# Substitutions in a nanobody against a Cohnella DUF6572 protein

The target is a DUF6572 domain-containing protein from Cohnella.

Target sequence: MSISESNVVDFIGTDRNENKVYLSISDHLGWTEAEEYNHLLLLQEKLNTYIEFVKSGQIYEDYPDACDKKIEIVLYSKFEISPIVREFLTRAEGFLRELGITLNQITKSE

Starting nanobody, numbered sequentially rather than by an antibody scheme: EVQLVESGGGLVQPGGSLRLSCAASGVTSNVLAMGWFRQAPGKGREFVATHARSTDYERTNYADSVKGRFTISRDNAGNSVYLQMNSLRAEDTAVYYCLFVRLTVGGRINLRFYWGQGTQVTVSS

Predicted starting complex, target first:
Amino acid sequence: MSISESNVVDFIGTDRNENKVYLSISDHLGWTEAEEYNHLLLLQEKLNTYIEFVKSGQIYEDYPDACDKKIEIVLYSKFEISPIVREFLTRAEGFLRELGITLNQITKSE
Amino acid sequence: EVQLVESGGGLVQPGGSLRLSCAASGVTSNVLAMGWFRQAPGKGREFVATHARSTDYERTNYADSVKGRFTISRDNAGNSVYLQMNSLRAEDTAVYYCLFVRLTVGGRINLRFYWGQGTQVTVSS
Repeated sequence: MSISESNVVDFIGTDRNENKVYLSISDHLGWTEAEEYNHLLLLQEKLNTYIEFVKSGQIYEDYPDACDKKIEIVLYSKFEISPIVREFLTRAEGFLRELGITLNQITKSE
Repeated sequence: EVQLVESGGGLVQPGGSLRLSCAASGVTSNVLAMGWFRQAPGKGREFVATHARSTDYERTNYADSVKGRFTISRDNAGNSVYLQMNSLRAEDTAVYYCLFVRLTVGGRINLRFYWGQGTQVTVSS
């Protein structure tokens, strides 16, 4: 499951030692000037799917253990993000924080 | 609602120059990028150039086919974007579309792509 499947939550997990639920996005796509604008559209739709999953309460129906935990979305990118993507994520992070959701981005070179 | 109006297209001989302009009307805050795309008859819309600016970076990008010949620029107020096209070739013949990319938030995350109506560039002897 990946960013290309906009209607799906790729992964959900908990950290035994943290009071958190992680919602992960697997992003294998590149950020060249030819790619990044279509890629941003996919990322927007993926984030909105995750937002609705939380806001609707579906997360608690599917994963009762998520109750009373902090929710974090983690974007795992195969490739280093570009400056326009960083600006997008900064604005998305601010919005998500108002909803009680944290957003983090990690580039995995392997 | 943002509206974009392109101008500056026309008929030009190979090796000639044109300068395209795109003026935005309406609210232009929260613009992530501005750019130019083109579409030749029977083909899809093709990337030409973009200009992205934020508080901590400024970046221009060009398709390989236009590097060194085309220059994108933006006025200081950010309401207009320009494309200087030099050393024009027949393969540059297309309708050129201006693009603004905005990001707004409200209930959800909304990227919005605003396209102009297009301006015809014809390079022909």

Every structure and effect described here is computed rather than measured, and each comparison rests on how favorably a predicted interface is rated.

## Leu32→Arg and Phe113→Arg

The first step replaces the binder's Leu32, in CDR1, which rests against the target's Ile84, Glu87 and Arg91, and its Phe113, in CDR3, which lies on target Tyr37. The pair is predicted to weaken binding greatly and is discarded. No reliable bound arrangement emerges. Charged groups probably suit these packing sites poorly, although neither substitution can be blamed individually.

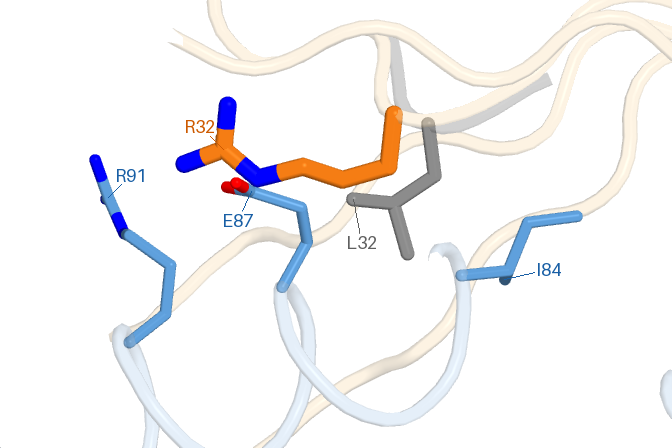
Leu32→Arg, with the old side chain in gray, the new one in orange, and target Ile84, Glu87 and Arg91 in blue. Throughout, dashed lines are the polar contacts of just the one model drawn; the text follows the consensus of the predictions, so the two can differ.

## Leu111→His

In CDR3, Leu111 nestles against target Leu40 and Phe88, while its backbone forms a hydrogen bond to target Gln44. Histidine here is predicted to be very harmful, so leucine stays. The variant cannot be placed on the target with confidence, which suggests that a polar imidazole ring is a poor partner for this hydrophobic surface.

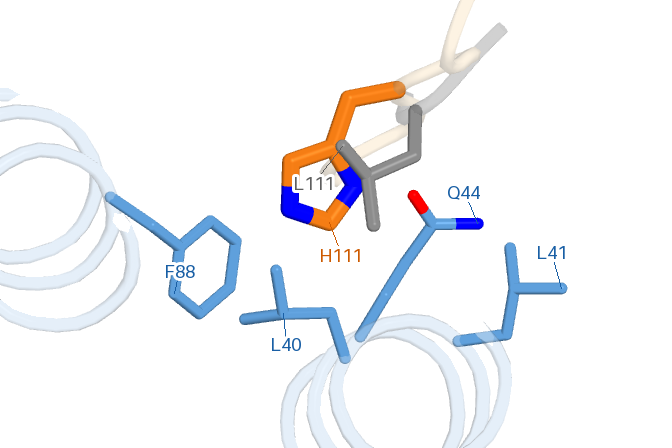
Leu111→His beside target Leu40, Leu41, Gln44 and Phe88.

## Leu32→Gly and Gly106→Pro

This step removes the binder's Leu32 side chain from target Ile84, Glu87 and Arg91, and puts proline at CDR3 Gly106, which only grazes target Phe95. Predicted binding falls sharply, and neither substitution is kept. The geometry of the complex becomes uncertain. Lost packing, a loop constrained by proline, or both could be responsible.

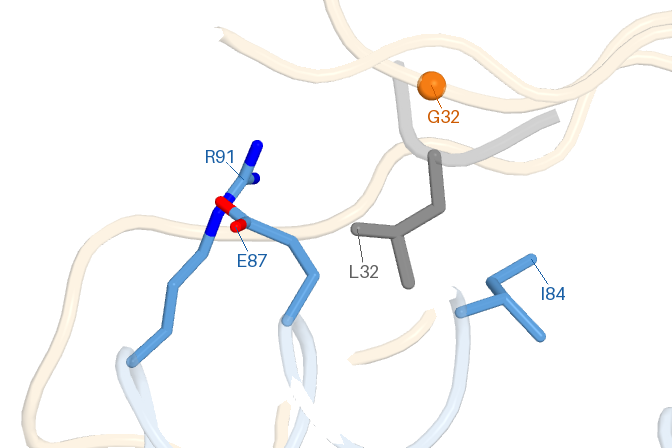
Leu32→Gly, superimposed on the earlier design's pose, with target Ile84, Glu87 and Arg91.

## Val101→Pro

Val101 of CDR3 sits against target Tyr37. Its replacement is predicted to weaken binding severely and is rejected. No dependable complex results. Proline is also nonpolar, but it restricts the backbone and lacks an amide hydrogen, so it may distort the base of the loop.

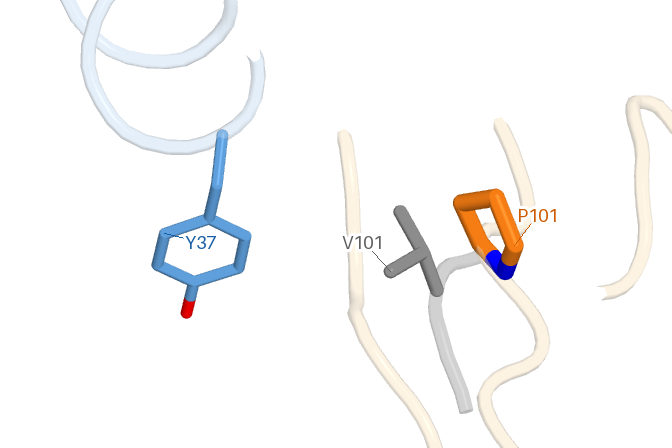
Val101→Pro next to target Tyr37.

## Leu32→Ser and Asn110→Glu

Serine replaces the binder's Leu32 against target Ile84, Glu87 and Arg91, and glutamate replaces CDR3 Asn110, which brushes target Gln44. Together they are predicted to be very harmful, leaving the starting nanobody as the best design so far. The binding mode is unresolved. Every variant yet tried without Leu32 fares badly, suggesting that its packing matters, but each carries a second substitution.

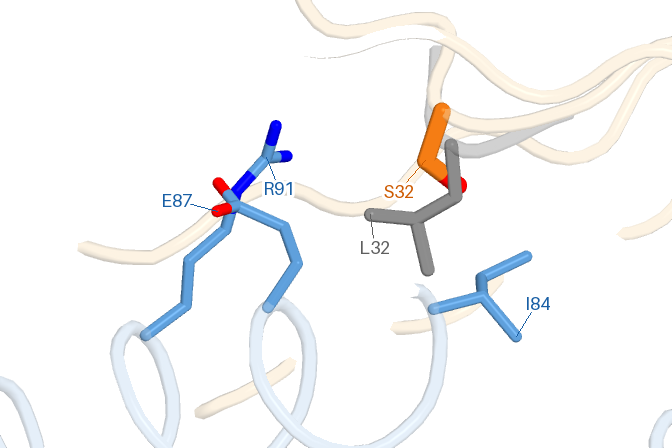
Leu32→Ser, overlaid on the earlier design's pose, with target Ile84, Glu87 and Arg91.

## Leu111→Asn

The binder's Leu111, in contact with target Leu40 and Phe88, now becomes a polar residue of similar size. Binding is predicted to be far weaker, and the substitution is dropped. The nanobody finds no convincing position on the target. Taken with histidine, this implies that the site needs hydrophobic surface as well as bulk.

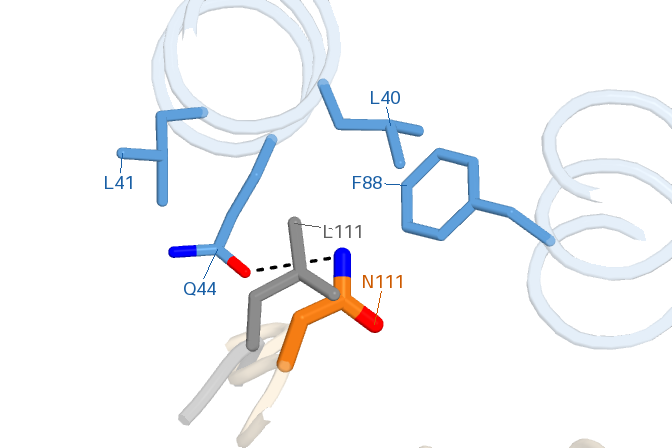
Leu111→Asn among target Leu40, Leu41, Gln44 and Phe88.

## Gly107→Val

The backbone of Gly107, in CDR3, makes a hydrogen bond to target Lys55. Valine is predicted to be harmless but offers no advantage, so glycine remains. The bond disappears and valine only skims target Phe95, while the binder's Ser54 gains a hydrogen bond to target Glu87. These changes may offset each other.

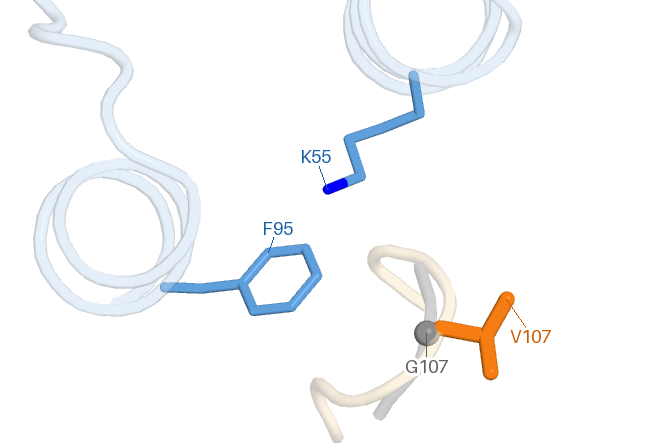
Gly107→Val with target Lys55 and Phe95.

## Asn110→Thr

The binder's Asn110, in marginal contact with target Gln44, is next changed alone. Threonine is predicted to strengthen binding and joins the best design so far. It touches Gln44 just as lightly, and the binder's Ile109 stops packing against that residue, so the contacts do not explain the gain. The branched side chain might favor the bound shape of CDR3.

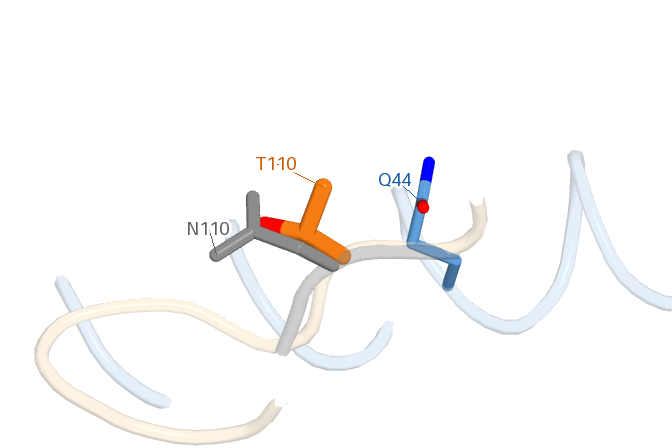
Asn110→Thr near target Gln44.

## Leu103→Trp and Leu111→Tyr

Two CDR3 leucines become aromatic. Leu103 lies against target Phe88 and Arg91, and Leu111 now meets target Leu40, Leu41, Gln44 and Phe88. The prediction is a large loss of binding, and both leucines are retained. No trustworthy structure shows the new contacts. Enlarging both neighbors of target Phe88 may crowd it, but this step cannot separate their effects.

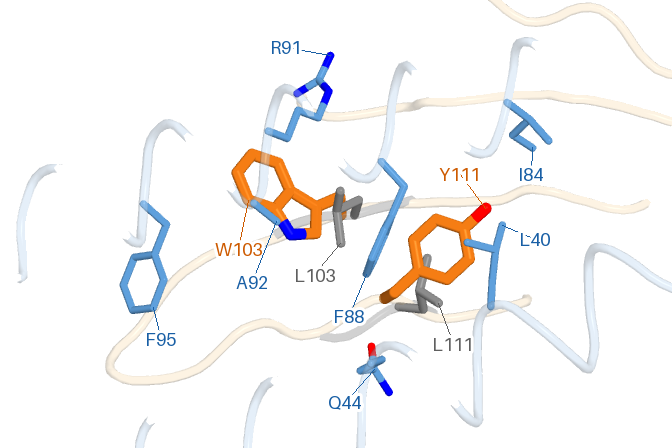
Leu111→Tyr and Leu103→Trp with target Leu40, Gln44, Ile84, Phe88, Arg91, Ala92 and Phe95.

## Val31→Gln

Val31, in CDR1, reaches target Arg91 through a backbone hydrogen bond. Glutamine is predicted to weaken binding and is not adopted. The bond survives, but the binder's Ala33 and Ile109 lose their packing against target Ile84 and Ala92, respectively. Valine may therefore help to seat the loops.

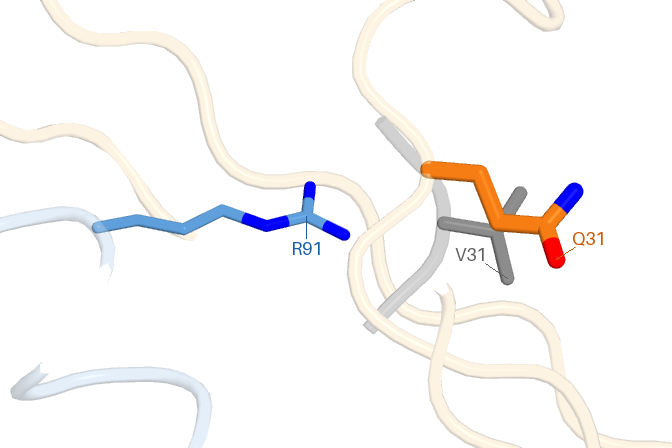
Val31→Gln beside target Arg91.

## Gly106→Asp

Aspartate adds a negative charge at the binder's Gly106, on the fringe of target Phe95. Predicted binding is essentially unchanged, and the substitution is set aside. Aspartate makes no persistent target contact, which may explain the tolerance. Elsewhere, the binder's Ile109 trades target Ala92 for Gln44, and its Arg59 settles against the similarly charged target Arg86.

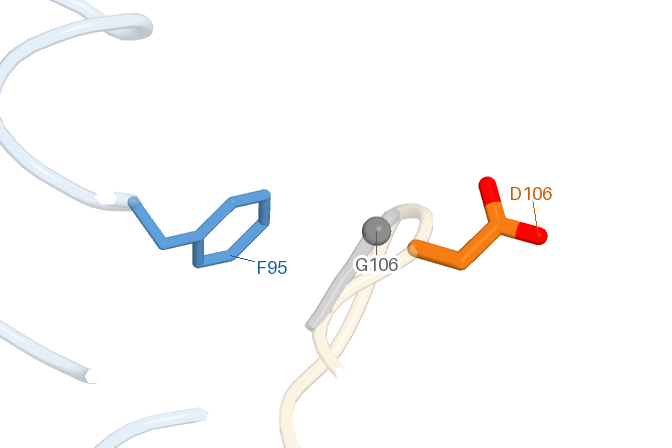
Gly106→Asp near target Phe95.

## Ala52→Val

In CDR2, the methyl group of Ala52 touches target Ile84. Valine is predicted to strengthen binding greatly and is carried forward with Thr110. It keeps that contact and extends to target Pro83 and Glu87, although the binder's Ile109 loses target Ala92. The added methyl groups probably fill space that alanine leaves empty.

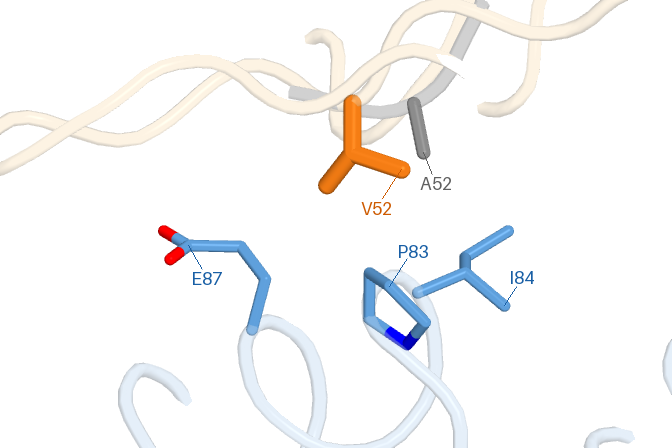
Ala52→Val against target Pro83, Ile84 and Glu87.

## Gly106→Lys and Leu111→Phe

Lysine replaces the binder's Gly106, which scarcely reaches target Phe95, and phenylalanine replaces its Leu111 among target Leu40, Leu41, Gln44 and Phe88. The combination is predicted to be helpful and becomes the best design so far.

Phe111 preserves leucine's contacts, including the backbone bond, and adds target Tyr37, whereas Lys106 has no stable partner. The binder's Phe37, Val101 and Ile109 gain packing against target Glu33, Ile84 and Gln44, respectively. Meanwhile, its Asn30 loses a backbone bond to target Arg91, and its Leu32 parts from target Phe88. Fuller packing by the ring is a plausible cause of the gain, though neither substitution is tested alone.

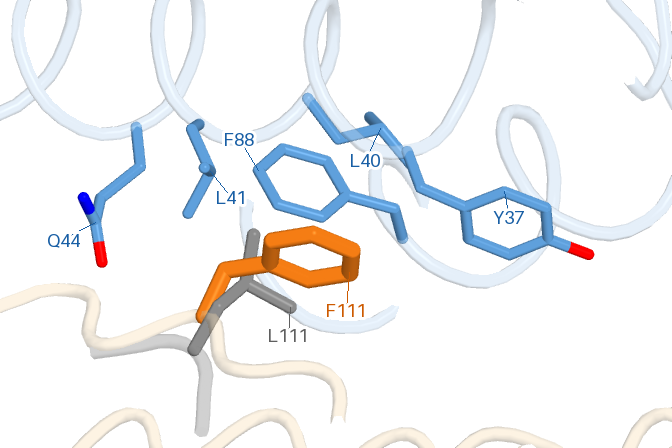
Leu111→Phe with target Tyr37, Leu40, Leu41, Gln44 and Phe88.

## Arg59→His

Arg59 of CDR2 leans on target Pro83, close to the positive charge of target Arg86. The substitution is predicted to be neutral, so arginine stays. Histidine keeps the proline contact and removes the pairing of like charges, suggesting that this repulsion costs little.

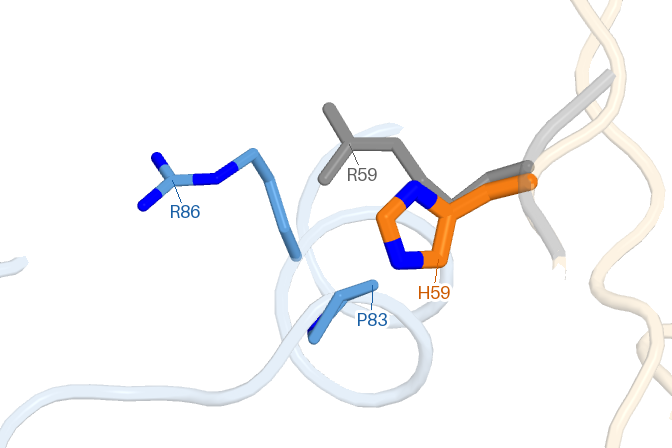
Arg59→His beside target Pro83 and Arg86.

## Leu32→Gly and Leu99→Tyr

The binder's Leu32 now contacts target Ile84 and Glu87, and Leu99, in CDR3, abuts target Tyr37. Replacing both is predicted to weaken binding drastically, and the pair is rejected. The complex can no longer be modelled with confidence. This fits a need for Leu32, but crowding by tyrosine could also contribute.

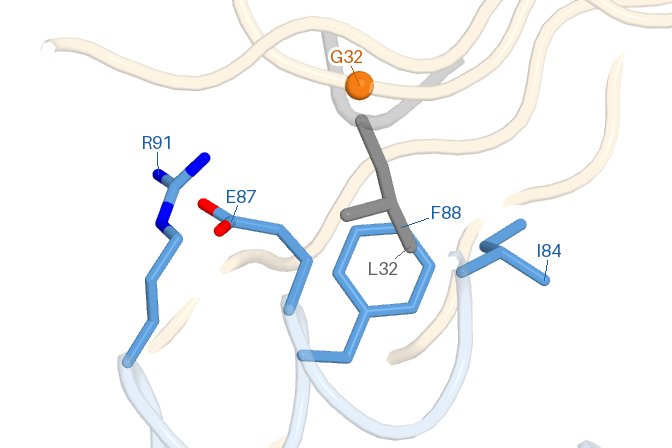
Leu32→Gly with target Ile84, Glu87, Phe88 and Arg91.

## Phe111→Tyr

This step adds a hydroxyl to the binder's Phe111, amid target Tyr37, Leu40, Leu41, Gln44 and Phe88. It is predicted to leave binding about the same, and phenylalanine is kept. Tyrosine retains those contacts and forms a hydrogen bond to the backbone of target Tyr37, perhaps repaying the cost of burying a polar group. The binder's Leu32 regains target Phe88, while its Phe37 loses target Glu33. This tolerance casts suspicion on tryptophan, or the combination, in the earlier Leu103→Trp and Leu111→Tyr step, although the surrounding sequence differs.

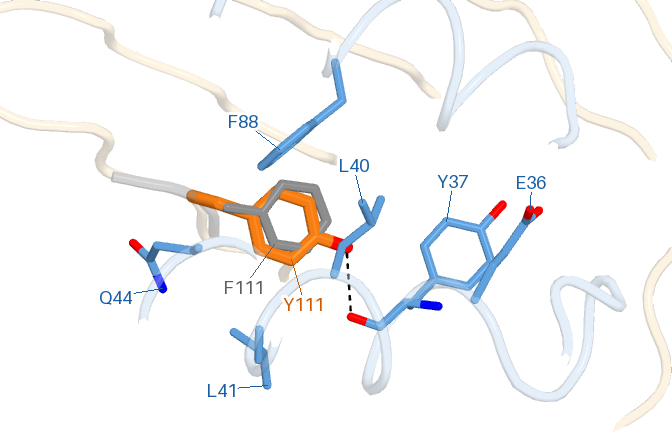
Phe111→Tyr with target Glu36, Tyr37, Leu40, Leu41, Gln44 and Phe88.

## Leu103→Ser

Serine takes the place of the binder's Leu103 against target Phe88 and Arg91. It is predicted to be very harmful and is discarded. No credible bound structure remains. A short polar side chain probably cannot cover the aromatic ring and the arginine's aliphatic stem as leucine does.

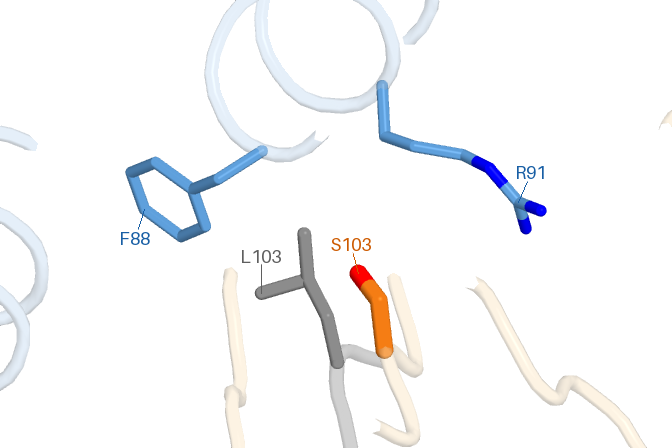
Leu103→Ser beside target Phe88 and Arg91.

## Ala52→Val, Gly106→Lys, Asn110→Thr and Leu111→Phe together

The best design overall carries these four substitutions. Its interface is modelled with confidence, and it is predicted to bind far more strongly than the starting nanobody.

Final sequence: EVQLVESGGGLVQPGGSLRLSCAASGVTSNVLAMGWFRQAPGKGREFVATHVRSTDYERTNYADSVKGRFTISRDNAGNSVYLQMNSLRAEDTAVYYCLFVRLTVKGRITFRFYWGQGTQVTVSS

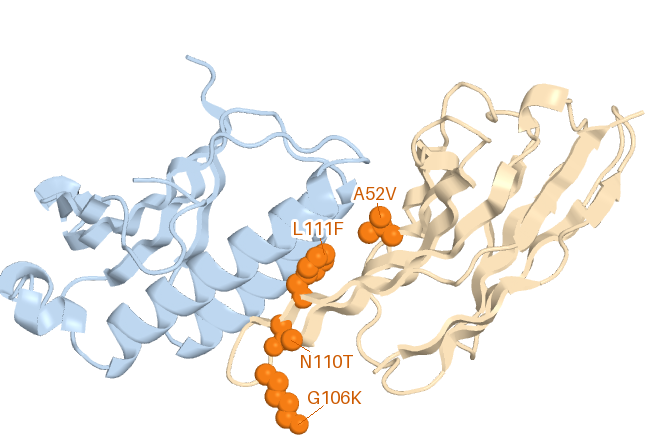
The final complex, with the target in pale blue, the binder in pale orange and the substituted side chains as orange spheres.

The predictions favor a binder that covers the target's helices with closely fitted hydrophobic side chains. In CDR3, position 111 suits leucine, phenylalanine or tyrosine, with the rings also reaching target Tyr37. Position 103 favors leucine against target Phe88, and position 101 valine against target Tyr37. The binder's Ile109 packs extensively and its Arg108 forms a salt bridge to target Glu45, but neither is varied.

Around target Ile84 and Glu87, valine at binder position 52 gives the largest predicted gain. The binder's Val31 is worth keeping, as Leu32 appears to be, although the evidence for the latter comes only from paired substitutions. Threonine is preferred at binder position 110 for reasons that remain unclear, while positions 59, 106 and 107 tolerate some variation.

The predictions argue against histidine or asparagine at binder position 111, serine at 103, proline at 101, and enlarging 103 and 111 together. They favor modest additions of nonpolar bulk where the target leaves room, whereas an extra hydrogen bond or the removal of a like charge brings no evident benefit here.